Tuning a minibinder against a HAD family hydrolase

The surface this binder covers on its target, a HAD family hydrolase, includes a loop with exposed backbone, the helix that follows it, and a neighboring patch of histidine and phenylalanine rings. The 64-residue minibinder meets it with two helices. All structures and binding outcomes here come from computation, not measurement.

Target sequence: MRIAIDIDSTLHHYWDRLSAAALRRFGIELPYEEQFDWGITRLRPEQLTCCIDETHCNEAILAGRPYPGAVEAVNRWAADGHFIHITSHRHERAHPATEQWLQQIGLRFDELYCSFDKVARCREIGIELLIDDSPYNLQAALDHGIRVATIAHPWNQDVCDTEDVVSAADWAELERLLQPLLSGSDRRVA

Starting binder: RTKESLEERLKEYEEAYEKLVKEFNDAIANGDEMTDEEIDKFEFKADFIIQQAAALERYLKRHS

In silico complex, binder last:
């Protein structure tokens, strides 16, 4: 199967880095459990861009700690012959540091794509499953007939309640829930 | 946050987006050759700002 996997809040807990930056720079608390919407309403535009610049610099990218079980699950899928496309809502200039991070954590992948148009790329290359935390990316993928799965976060609960979305609390559950889909597909082209 | 403070925040994000687009368009109109890095920084900021504005707008619509 051809699988696209997002990085921030999918392979690692990005929120801790963002919230630490907001608190340090501006004294603004961003409690994870209270982020019920995609919008970060407590930050002004200038504050948001400062925090995003900090959390997407090379040092921040390389410091990411993957969720427990994420690397192992993706590597099992790669070993089973699935095509692994890593997608990131990052500028192309972040590609070298992002690739280095994937190598550091030992994640096997076939392609890395850093862009702001990930669903369009998914369609272009025949992605069959998107794993992403963004309600808007998940809905866009569904609208184009791409299957979707997510790690549950306070900001994506409405999507998690949708029958068309495979949602899990962690990577162990995500892998178990996806097993029927990935085991039933022809992973090899003769 | 109150409904009024969120409406003000939405306006701030919309104005920030308009400012960024104007700065980009002005650079093009002046014949400036923007580096790939400069274009990248604009696209990154503009995208996050417009996504934030869209999220605030959806939130306000659901809670009106």

Each variant is made from the best design so far, the incumbent, and compared with it. Mutations are always in the binder.

Q: What does Glu37Lys + Leu56Met do in the second helix?

A: Predicted binding is about the same, so the starting design stays. Lysine only grazes target Arg93, which the glutamate rested against, while methionine takes over leucine's contact with target Thr41. Binder Arg58 loses its hydrogen bond to target Tyr136, and binder Arg62 its salt bridge to target Asp37, without an evident net cost.

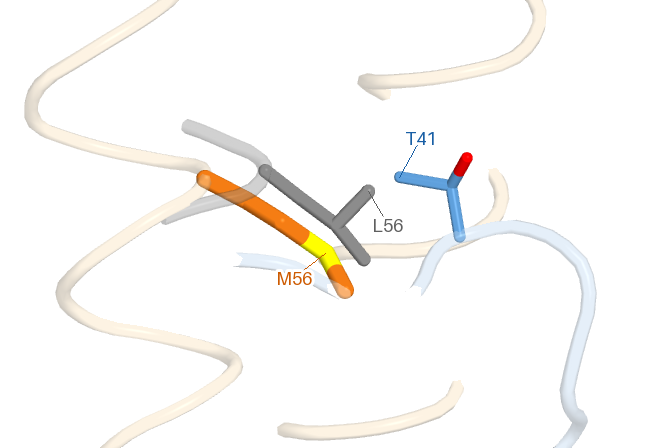
Leu56Met beside target Thr41, with the old side chain gray, the new one orange and target residues blue. Dashes in these pictures mark polar contacts in a single prediction; only those that persist from model to model count as bonds in the text.

Q: How does Asp47Glu + Ala54Glu, in the same helix, fare?

A: It ranks higher and becomes the incumbent. Binder Asp47 hydrogen-bonds to target His89 and touches Phe116; glutamate, one carbon longer, gives up that bond but lies against both rings. The extra reach may suit this patch. Binder position 54 has no lasting target contact before or after, but its share in the gain cannot be separated.

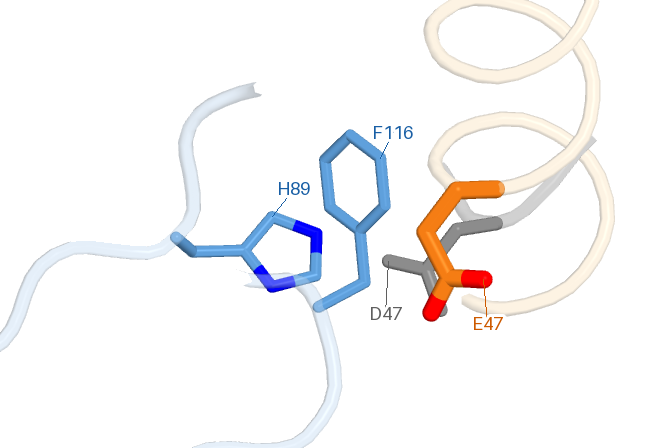
Asp47Glu with target His89 and Phe116.

Q: What about Phe48His, next door?

A: Predicted affinity is essentially unchanged, and the binder keeps Phe48. The smaller, more polar histidine still meets target Ile52 but no longer His89, which suggests that the His89 contact is dispensable here.

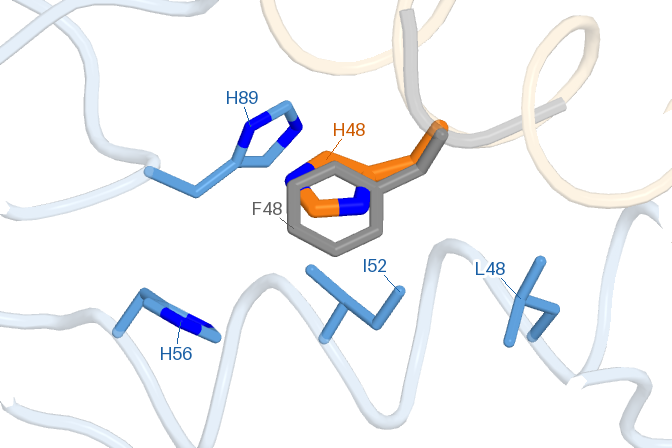
Phe48His among target Leu48, Ile52, His56 and His89.

Q: What follows from Arg1Ala + Arg58Pro?

A: Predicted binding is much weaker, and both mutations are dropped. At the binder's tip, alanine loses a faint contact with target Arg42. In the second helix, proline loses arginine's contact with target Tyr136. Proline also lacks the backbone hydrogen that a helix needs, so helix distortion is a likely cause, though it is not tested alone.

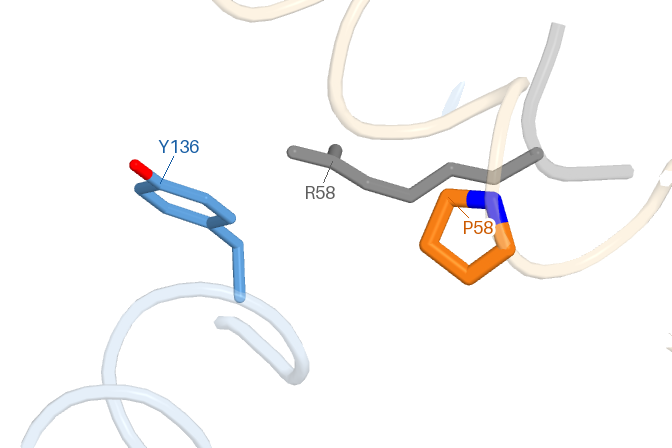
Arg58Pro near target Tyr136.

Q: Where does Arg1Lys + Glu12Gln + Tyr59His rank?

A: About level with the incumbent, which stays. Lysine loses the light touch on target Arg42. In the first helix, neutral glutamine keeps contact with target Pro45 but gives up the salt bridge to Arg44. In the second, histidine sits against target Asp37 as tyrosine does and adds a hydrogen bond to it. These changes may cancel, or each may matter little.

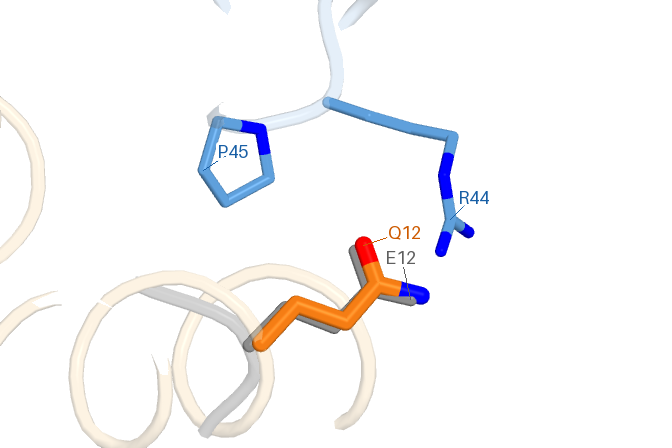
Glu12Gln with target Arg44 and Pro45.

Q: What is the effect of Arg1Gln + Gln52Asn?

A: The pair is expected to enhance affinity and is carried forward. Binder Gln1 brushes target Thr41 instead of Arg42. In the second helix, Asn52 preserves the hydrogen bond to the backbone of target Ile40 and the contact with target Leu48, while binder Gln51 gains a hydrogen bond to target His89. The shorter amide may let the helix settle more favorably, although either mutation could contribute.

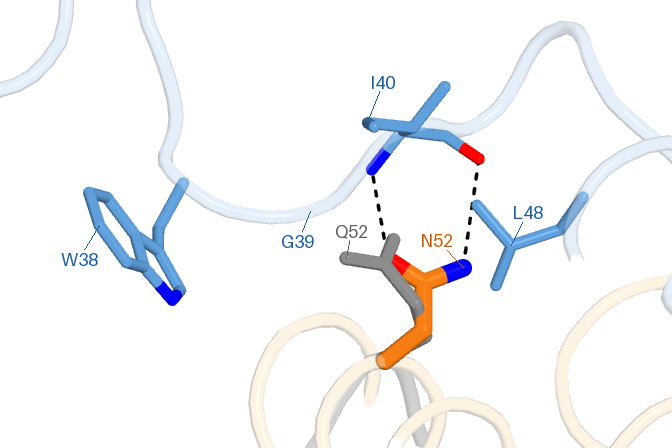
Gln52Asn with target Trp38, Gly39, Ile40 and Leu48.

Q: What happens with Arg9Lys + Tyr13Ser in the first helix?

A: The predicted loss is large, and the variant is discarded. In the incumbent, Arg9 hydrogen-bonds to the backbone of target Thr41 and Leu43, while Tyr13 bonds to the backbone of target Leu43 and covers Arg44, Pro45 and Leu48. The variant cannot be placed reliably on the target, so its contacts are unknown. Lysine lacks arginine's branched hydrogen-bonding head and serine lacks tyrosine's reach and ring, so together they probably release the loop.

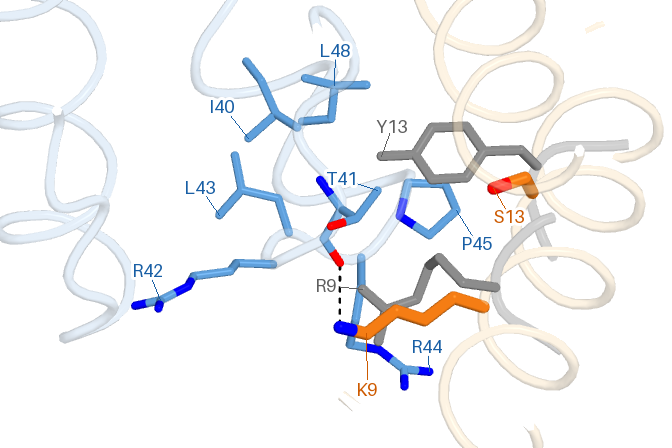
Arg9Lys + Tyr13Ser along target Ile40 through Pro45 and Leu48.

Q: How does Lys45His in the second helix compare?

A: Predicted binding is stronger, making this the incumbent. Histidine retains lysine's contact with target Thr49 and also meets Asp53, forming a hydrogen bond with it. Binder Lys41 gains a salt bridge to the same aspartate. The gain belongs to this one mutation, plausibly because the compact ring holds a hydrogen-bond donor in place better than flexible lysine.

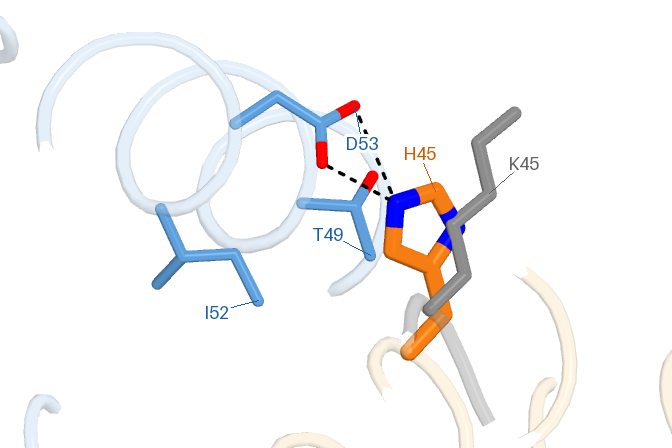
Lys45His with target Thr49, Ile52 and Asp53.

Q: What comes of Arg9Met + Glu12Gly + Ala55Phe?

A: The ranking hardly moves, and none is kept. Methionine stays against target Leu43 and Arg44 but loses arginine's hydrogen bonds to the loop backbone, and glycine loses the salt bridge to target Arg44. Phenylalanine extends alanine's contact with target Trp38 to Asp37, Gly39 and Thr41. That broader coverage, with a new hydrogen bond from binder Gln1 to the backbone of target Thr41, may offset the losses.

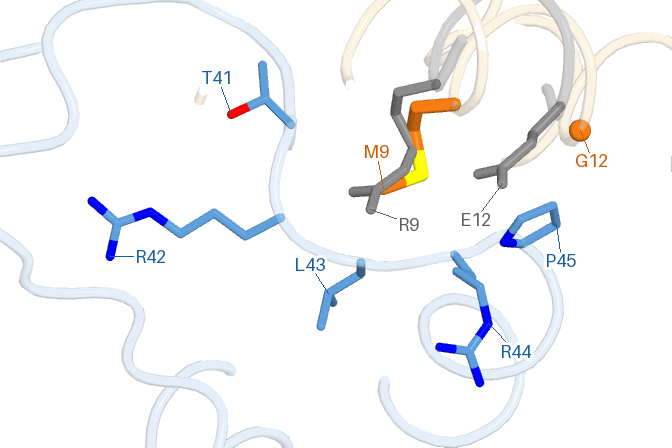
Arg9Met + Glu12Gly along target Thr41 through Pro45.

Q: And Glu43Tyr + Glu47Phe in the second helix?

A: There is no clear predicted gain or loss, so both glutamates remain. Tyrosine gives up the hydrogen bond to target His91 and finds no stable partner. Phenylalanine touches target His89 and Phe116 as glutamate does, hinting that reach matters more than charge at binder position 47.

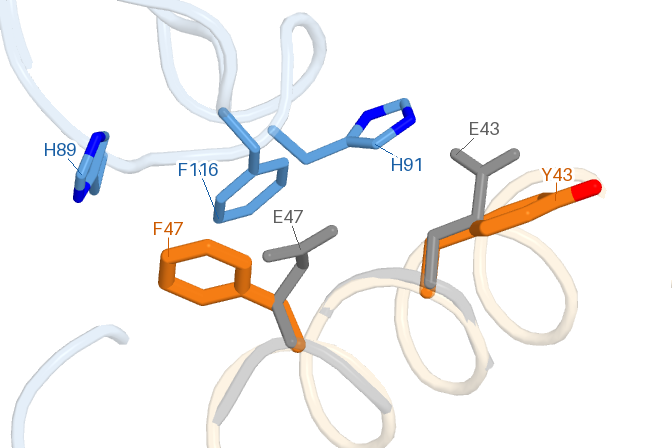
Glu43Tyr + Glu47Phe with target His89, His91 and Phe116.

Q: What does Arg9Ser + His45Asn + Arg62Asn bring?

A: It is expected to reduce affinity sharply and is set aside. Serine loses the hydrogen bonds to the target loop and merely skims Thr41. Binder Asn45 keeps target Thr49 but loses Asp53, and binder Asn62 loses the salt bridge to target Asp37, from which binder Tyr59 also parts. Shortening side chains at separate anchor points probably adds up, though the blame cannot be divided.

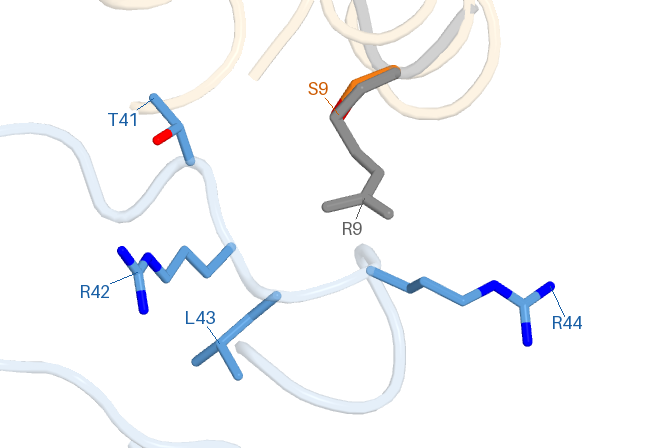
Arg9Ser beside target Thr41, Arg42, Leu43 and Arg44.

Q: How does Phe44Leu + Phe48His + Arg58His, all in the second helix, perform?

A: Predicted binding is comparable, and the incumbent stands. Leucine reaches target Ile52, His56 and Phe116 just as phenylalanine does, and binder His58 maintains the contact with target Tyr136. Binder His48 again keeps target Ile52 and loses His89. Elsewhere, binder Glu47 gains a hydrogen bond to target His89, while binder Lys41 loses its salt bridge.

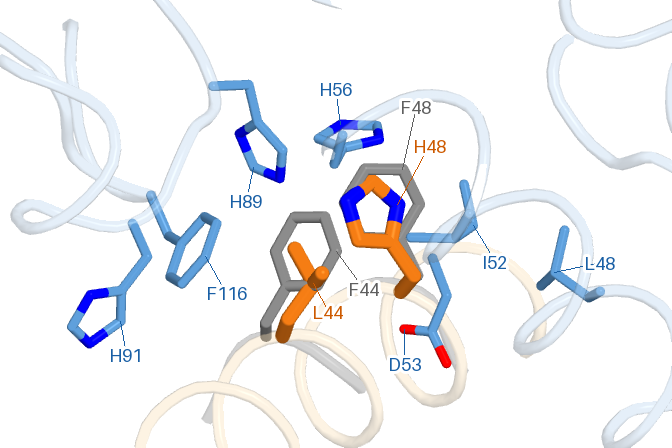
Phe44Leu + Phe48His near target Ile52, His56, His89 and Phe116.

Q: What is the result of Lys41Arg in that helix?

A: Expected affinity holds steady, and lysine stays. Both side chains form a salt bridge with target Asp53, so either positive group appears to serve.

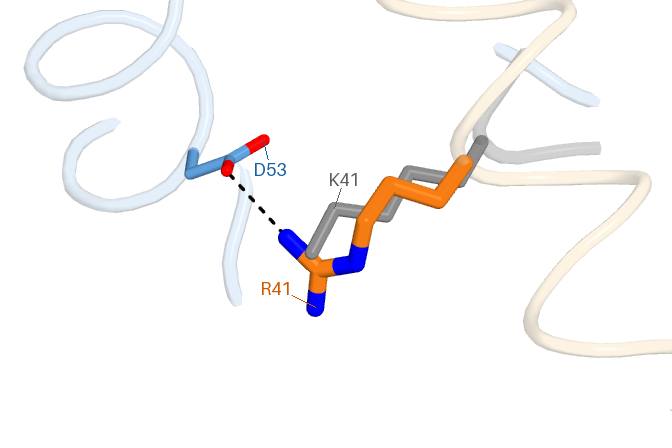
Lys41Arg beside target Asp53.

Q: Where does Phe44Leu + Ile49Val + Arg58His land?

A: It gives a predicted gain and becomes the incumbent. Binder Leu44 and His58 again preserve their predecessors' contacts, while the smaller valine nearly withdraws from target Thr49. Binder Glu47 gains a hydrogen bond to target His89, binder Phe48 reaches target His56, and binder Leu56 reaches target Gly39. Less bulk may let the helix seat better. The earlier variant with Phe44Leu + Arg58His only tied, so the difference could lie in adding Val49, keeping Phe48, or both.

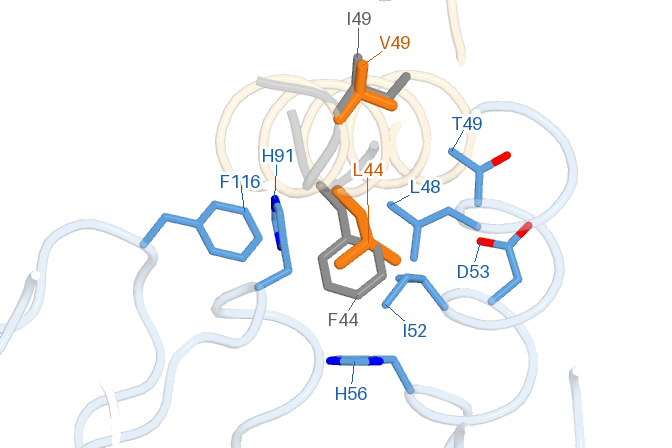
Phe44Leu + Ile49Val near target Thr49, Ile52, His56 and Phe116.

Q: What does Glu47His do?

A: It ranks about the same, and glutamate is retained. Histidine reproduces the hydrogen bond to target His89 and the contacts with that ring and Phe116, again suggesting that charge is optional here. Binder Phe48 and Gln51 lose touch with target His89 at no apparent net cost.

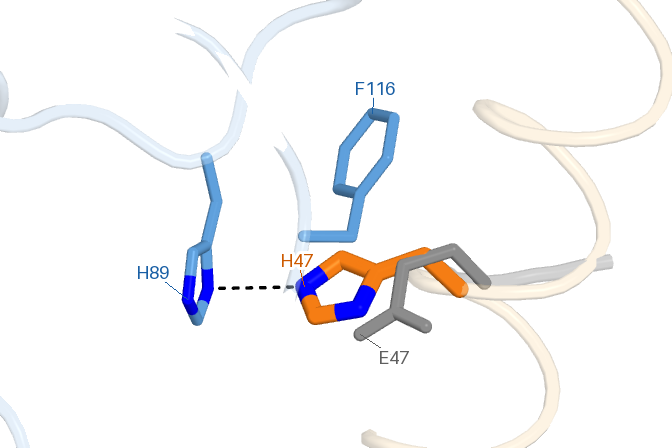
Glu47His with target His89 and Phe116.

The best design overall carries Arg1Gln + Phe44Leu + Lys45His + Asp47Glu + Ile49Val + Gln52Asn + Ala54Glu + Arg58His. Its predicted binding is much stronger than the starting design's, and its interface is modelled with confidence.

Final binder: QTKESLEERLKEYEEAYEKLVKEFNDAIANGDEMTDEEIDKFELHAEFVIQNAEALEHYLKRHS

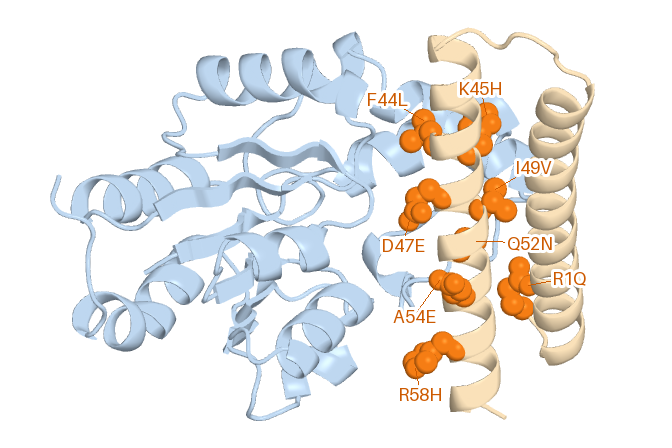
The final complex, with the target pale blue, the binder pale orange and side chains that differ from the start as orange spheres.

For this target, the predictions favor long side chains that cover the exposed loop and hydrogen-bond to its backbone, as binder Arg9 and Tyr13 do, with a short amide at binder position 52 meeting the backbone of target Ile40. Facing target Asp53, they favor histidine at binder position 45, the one gain traced to a single mutation, and accept lysine or arginine at 41. Binder Arg62 supplies a positive partner for target Asp37 and Asp158.

Around target Ile52, His56, His89 and Phe116, the favored binder has hydrophobic Leu44 and Phe48, a small Val49 nearby, and a side chain longer than aspartate at position 47, charged or not. Arginine or histidine at binder position 58 can lie against target Tyr136. On the evidence of combined mutations, the predictions argue against proline in the second helix, against giving up binder Arg9 and Tyr13 together, and against shortening binder positions 9, 45 and 62 at once.